Editing a nanobody against a WYL domain-containing protein

The target is a WYL domain-containing protein from Myxococcota: MDPKNRRRHRVFATKHTEYHLRADECVGVRDRTTGAWLRRHAALRLRAVQLPPIGADAEWIGRRLQFWGYATDVTTSPVTEVMRPELHALAHYVSGVRSGEIAA

The starting nanobody, numbered sequentially rather than by an antibody scheme: QVQLQESGGGLVQPGGSLRLSCAASGSTSGISPMGWYRQAPGKQRELVAAINSRGSTFYADSVKGRFTISRDNAKNTVYLQMNSLKPEDTAVYYCTAFDSRTMDDYWGQGTQVTVSS

Predicted starting complex, target first:
């Protein structure tokens, strides 16, 4: 099985912020004004509660993303665009490796 | 190693009400959120409502104002109060739970809700 969706990246942008997702996990956050990658943003590694199906992204324009983690919730400003990442953005994404998995 | 037990489905007339319950058992300390998906024949499964351990809620647009999700943390149980039911709400409703520490998803076996005159 080669599920294409686990490798799909989408960018959900608000007025000031890009939220880069791999499937439903936030793997990068970028300030749209400065272009800087925000390495400490609370949404990183959180899971979006709901996303539009692939091909139905326009349904999210004007809506807010909700990210829920164990201890933290993040709700975004309204989404203004949904797009694909530029190739160079992939180098900035956080790893899926969790704390404690590397100790050995 | 979480088991979900759903109850409360059935047949109801349009405009009627039903209350679904879902109790989580087993290793439940990391469970947040819990919620309900539904699937009608020939349609894709959709998220109906969800609630996390902090009390934040999510509702699909099609059910806002009619459905209410609530949670009894002491019993590890979530409830979906479904009011003003419409034929379009007819589906199998699945309880779901997500363990935020292990990243595991759990699903109930589903309960049928039928809204028909």
């Amino acid at each position: 099985m080669d599920p294409k969706n686990r490798r799909r990246h989408r960018v959900f942008a608000t007025k000031h912020t890009e939220y880069h997702l791999r499937a439903d996990e936030c793997v990068g956050v970028r300030d749209r004004t400065t272009g800087a990658w925000l390495r400490r943003h609370a949404a990183l590694r959180l899971r979006a509660v709901q996303l539009p199906p692939i091909g139905a992204d326009a349904e999210w324009i004007g809506r807010r993303l909700q990210f829920w983690g164990y201890a933290t919730d993040v709700t975004t400003s309204p989404v203004t665009e949904v797009m694909r990442p530029e190739l160079h953005a992939l180098a900035h994404y956080v790893s899926g490796v969790r704390s404690g998995e590397i100790a050995a | 190693q979480v088991q979900l037990q759903e109850s409360g489905g059935g047949l109801v007339q349009p405009g009627g009400s039903l209350r679904l319950s879902c109790a989580a058992s087993g290793s439940t300390s990391g469970i947040s959120p819990m919620g309900w998906y539904r699937q009608a024949p020939g349609k894709q499964r959709e998220l109906v409502a969800a609630i996390n351990s902090r009390g934040s809620t999510f509702y699909a647009d099609s059910v806002k104002g009619r459905f209410t999700i609530s949670r009894d943390n002491a019993k590890n149980t979530v409830y979906l109060q479904m009011n003003s039911l419409k034929p379009e709400d007819t589906a199998v409703y699945y309880c779901t739970a997500f363990d935020s520490r292990t990243m595991d998803d759990y699903w109930g076996q589903g309960t049928q809700v039928t809204v028909s005159s």

All structures and binding outcomes here are computed predictions, not measurements.

Q: In the binder's CDR2, S53 has no steady contact, while R54 hydrogen-bonds to the backbone of target G69 and Y70, lies against A71 and T72, and forms a salt bridge with D73. What do S53->A and R54->G do?

A: The variant ranks better than the start and becomes the reference, the best design so far. G54 only grazes the target, but A53 and binder S32 now rest on target Y70 and hydrogen-bond to its backbone. Binder N52 gains target A71 and loses a hydrogen bond to D73, and binder R101 leaves Y70. A small, flexible glycine may let CDR2 settle closer, though the edits are not separated.

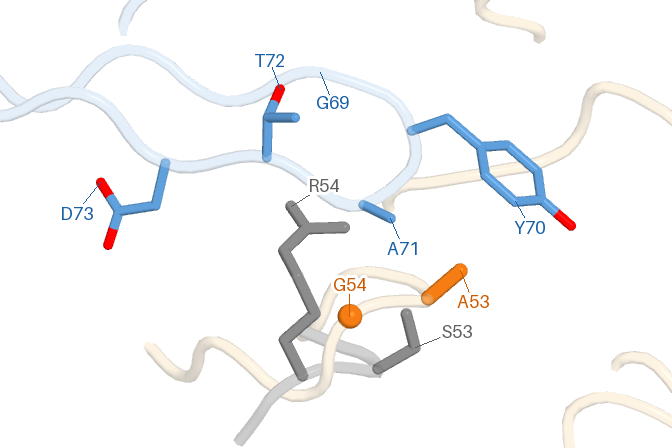
S53->A and R54->G beside target G69 to D73, with old side chains gray, new ones orange and target residues blue. Each close-up shows one of several predicted models, with close polar atoms joined by dashes; the text counts only contacts that most of the models share.

Q: Binder N52 touches target W68, Y70 and A71 and hydrogen-bonds to the T72 backbone, while D105 in CDR3 pairs with target R47. How do N52->T and D105->T fare?

A: They rank far worse, with no reliable placement on the target, so the reference stays. Threonine is shorter than asparagine and lacks aspartate's charge, so either polar link could be lost.

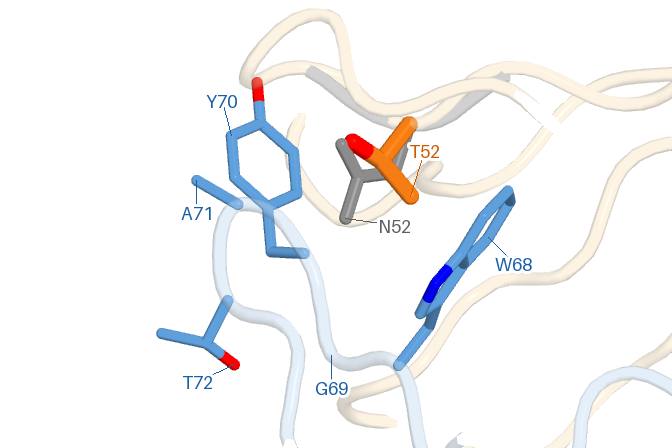
N52->T near target W68 to T72, overlaid on the reference's pose.

Q: Binder A50 in CDR2 sits against target W68. What follows from A50->D?

A: This single edit is predicted to be severely damaging and is dropped. No convincing complex emerges, probably because a larger, charged group would have to shed water to fit beside the tryptophan ring.

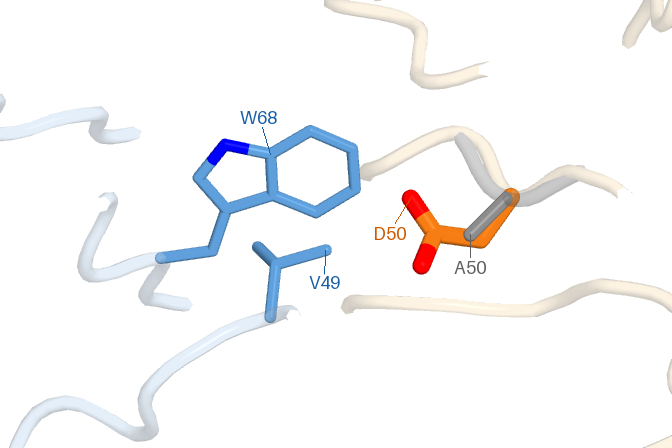
A50->D with target V49 and W68, overlaid on the reference's pose.

Q: Binder S32 in CDR1 rests on target Y70 and bonds to its backbone, and S100 in CDR3 brushes G69 and Y70. What about S32->Q with S100->Y?

A: The pair scores far below the reference and is discarded. Its binding position is uncertain. Both side chains grow, which could crowd the target's Y70 loop from either side.

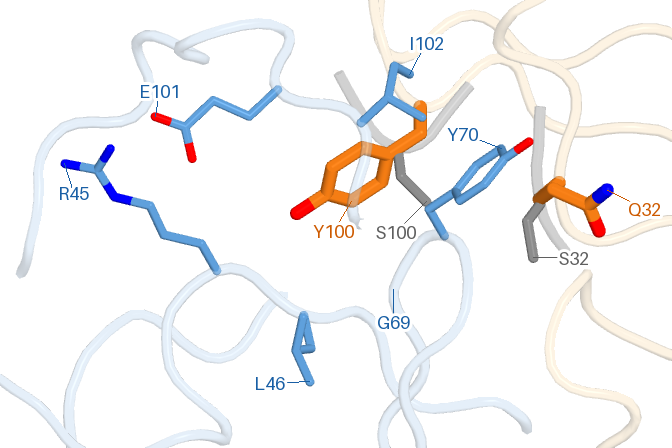
S32->Q and S100->Y, with target residues including R45, G69 and Y70.

Q: In the binder's CDR2, I51 grazes target W68 and S56 lies against it. How do I51->D and S56->K compare?

A: They rank far worse, give no dependable pose and are not kept. Position 51 usually faces a nanobody's core, where a charge could unsettle the fold, and lysine may be too long at 56.

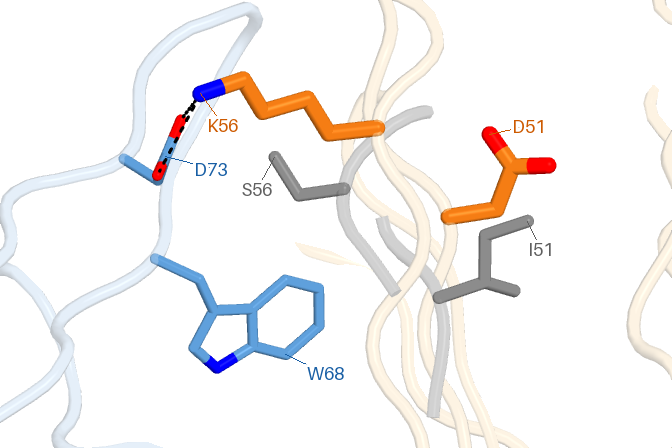
I51->D and S56->K near target W68 and D73.

Q: In CDR1, binder S32 bonds to the target's Y70 backbone and P33 leans on W68. What happens with S32->T and P33->F?

A: The variant is predicted to bind much more weakly, so the reference holds. It cannot be placed with confidence. Phenylalanine adds bulk and removes proline's backbone restraint, though threonine's extra methyl could also interfere.

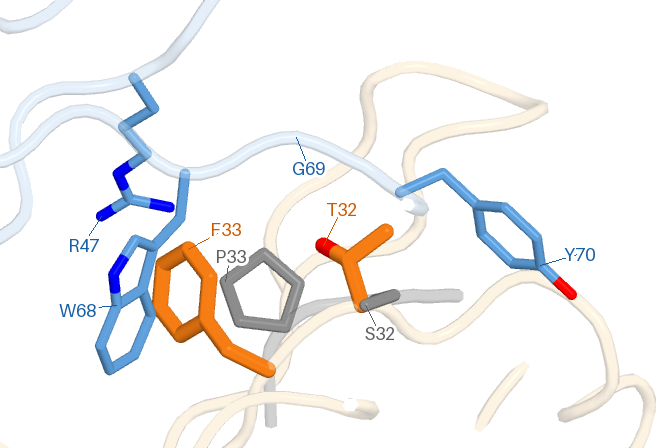
S32->T and P33->F beside target R47, W68, G69 and Y70.

Q: Binder A50 contacts target W68, which I51 only skims. Where do A50->E and I51->Y lead?

A: They score far below the reference, without a credible pose, and are set aside. This fits the aspartate result, suggesting that an acid is unwelcome at 50, but the bulky tyrosine may contribute.

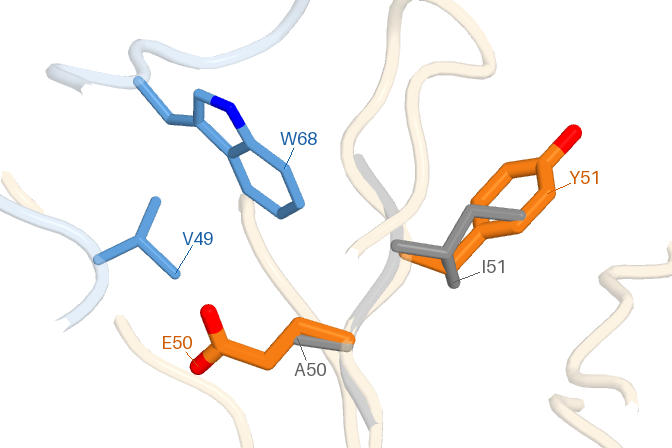
A50->E and I51->Y near target V49 and W68, overlaid on the reference's pose.

Q: Binder A53 touches target Y70 and shares a backbone hydrogen bond with it, while the backbone of binder T102 in CDR3 bonds to target R98. What do A53->I and T102->S bring?

A: The variant ranks worse and is not adopted. I53 contacts target Y70 and A71 without the backbone bond, and S102 only brushes R98. Binder S29 gains a hydrogen bond to Y70, while N52 loses A71. Branched isoleucine may hold CDR2 away, though the lost R98 bond could matter too.

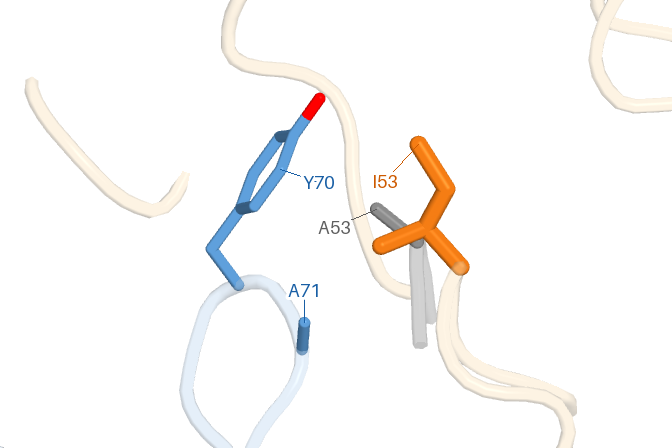
A53->I beside target Y70 and A71.

Q: Binder A53 has its backbone bond to target Y70, and M103 in CDR3 lies against target E25, R47 and R98, bonding to R98 through its backbone. What about A53->S with M103->F?

A: The edits are predicted to be tolerated, ranking about level, and the reference is unchanged. S53 keeps the backbone bond and adds another hydrogen bond to Y70, while F103 touches target E25, R45 and R98. Serine's fit at 53 hints that the earlier gain owed more to R54->G.

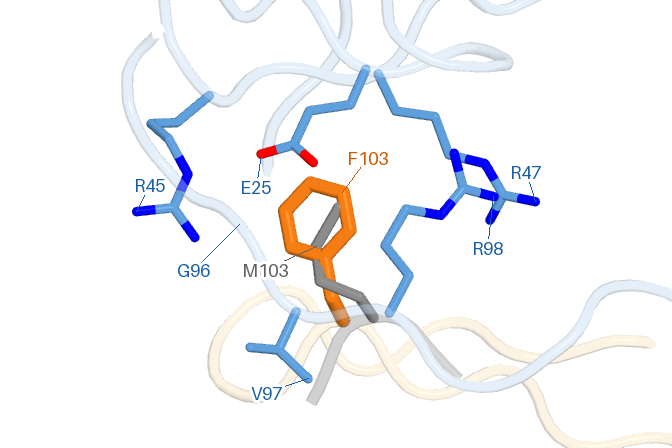
M103->F among target residues including E25, R45, R47 and R98.

Q: Binder S29 in CDR1 grazes target Y70, and D104 in CDR3 forms a salt bridge with target R98. How do S29->G and D104->K turn out?

A: Together they score above the reference and replace it. G29 still only grazes Y70, and K104 has no steady partner. The contacts do not explain the gain, and neither edit can be credited alone.

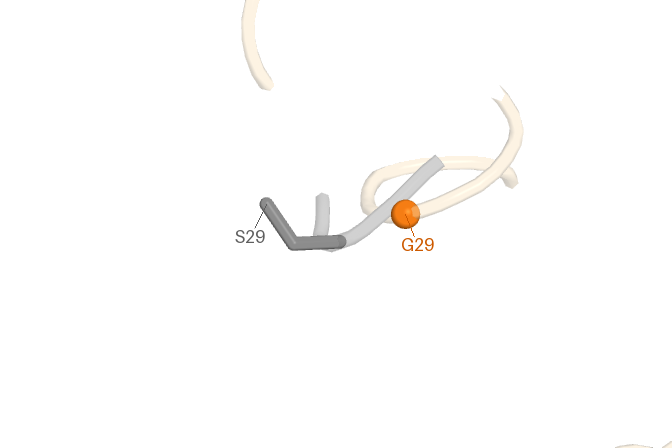
S29->G, with no target residue close enough to be drawn.

Q: Binder S32 rests on target Y70 and bonds to its backbone, while T57 in CDR2 lightly touches Q66 and W68. What comes of S32->M and T57->Y?

A: They are predicted to be very damaging and are left behind. No trustworthy pose appears. Glutamine, threonine and methionine at 32 have all accompanied steep drops, suggesting a tight space, although each came with another edit.

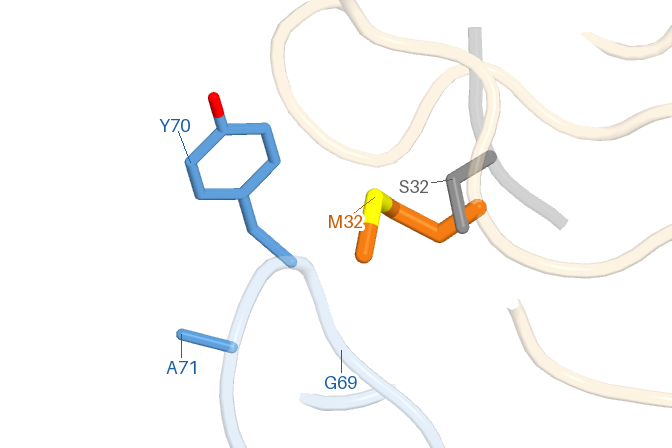
S32->M beside target G69, Y70 and A71.

Q: Binder S56 contacts target W68 and hydrogen-bonds to D73, and F98 in CDR3 lies against target R47. How do S56->V and F98->W do?

A: The variant ranks far worse, its placement is unresolved, and the reference stands. Valine, like lysine earlier, lacks serine's small size and hydroxyl. Tryptophan might also be too large beside R47.

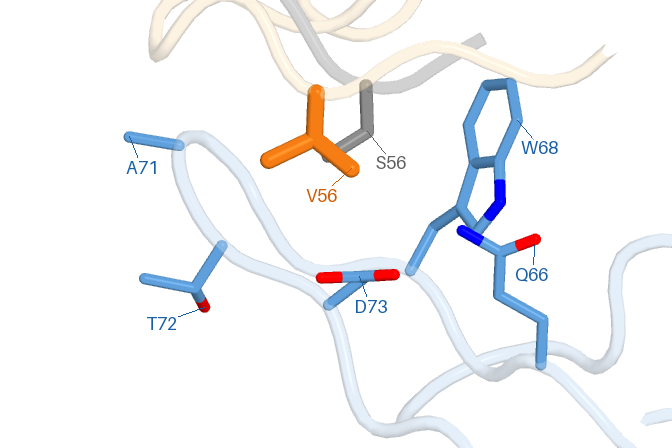
S56->V with target Q66, W68, A71, T72 and D73.

Q: In the reference, binder M103 lies against target R98. What does M103->R do?

A: This variant is predicted to bind more tightly and becomes the reference. R103 forms a salt bridge with target E25 and rests against I102. With only one edit, the gain belongs to arginine, probably because its long side chain brings a positive charge to the glutamate.

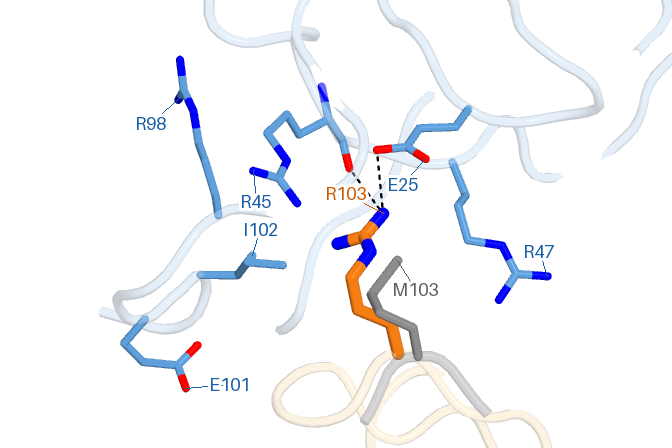
M103->R among target residues including E25, R98 and I102.

Q: Binder R101 in CDR3 has no steady target contact. What is the effect of R101->W?

A: The ranking hardly moves, and the reference is retained. W101 finds no lasting partner either, so this side chain probably contributes little to the interface.

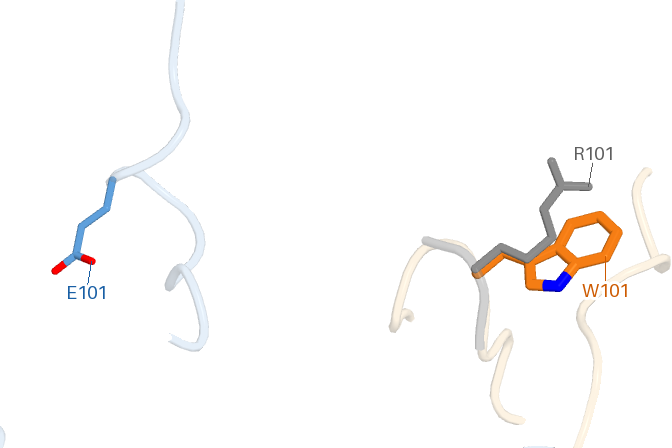
R101->W near target E101.

Q: Binder N52 touches target W68, Y70 and A71 and bonds to the T72 backbone, while T57 skims Q66 and W68. What about N52->T with T57->S?

A: The pair scores far below the reference, lacks a reliable pose and is dropped. N52->T is common to two steep declines, and its partner here is mild, so losing asparagine's reach to the target backbone is the likelier cause.

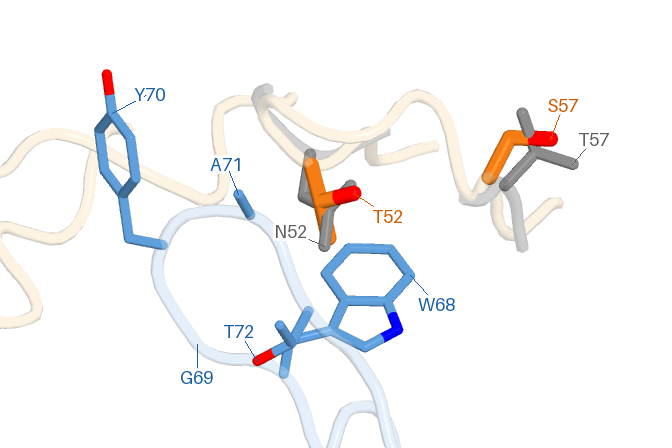
N52->T and T57->S beside target W68 to T72.

Q: Binder G30 in CDR1 brushes target Y70, and F58 in CDR2 covers V49, Q50 and W68. How do G30->N and F58->V fare?

A: They rank about the same and are not carried forward. N30 still brushes Y70, V58 keeps the same partners, and binder framework residue L47 shifts from target V49 to Q50. A smaller hydrophobic side chain appears sufficient at 58.

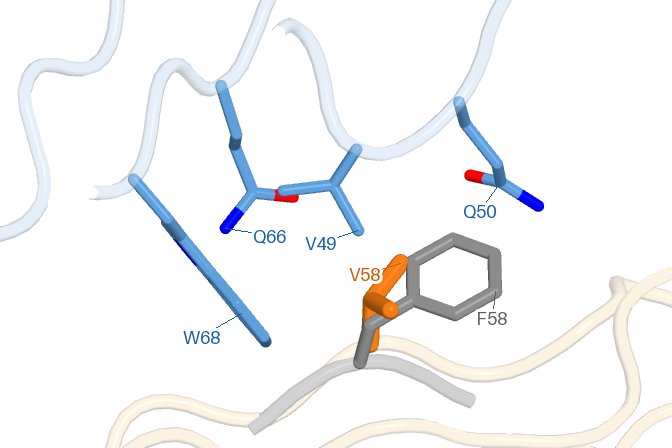
F58->V against target V49, Q50, Q66 and W68.

The best design carries S29->G, S53->A, R54->G, M103->R and D104->K. It ranks far better than the start, and its predicted interface is moderately confident.

Its sequence is: QVQLQESGGGLVQPGGSLRLSCAASGSTGGISPMGWYRQAPGKQRELVAAINAGGSTFYADSVKGRFTISRDNAKNTVYLQMNSLKPEDTAVYYCTAFDSRTRKDYWGQGTQVTVSS

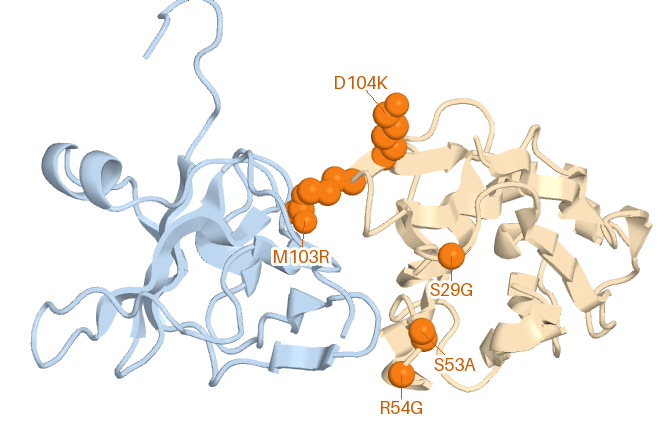
The whole final complex, with the target pale blue, the binder pale orange and side chains that differ from the start as orange spheres.

The predictions favor a close fit around target W68 and the loop after it. Binder P33 and A50 offer compact, uncharged surfaces to W68, while L47 and a hydrophobic residue at 58 cover target V49. Binder S32, N52, a small residue at 53 and S56 supply hydrogen bonds to target Y70, T72 and D73, with glycine alongside at 54. In CDR3, the predictions favor arginine at 103 for target E25, and the best design keeps F98 and D105 against target R47.

The clearest thing to avoid is an acid at binder position 50, followed by threonine at 52. Larger side chains at 32, 33, 53 and 56 and replacements of I51 also look risky, though that evidence comes only from paired edits.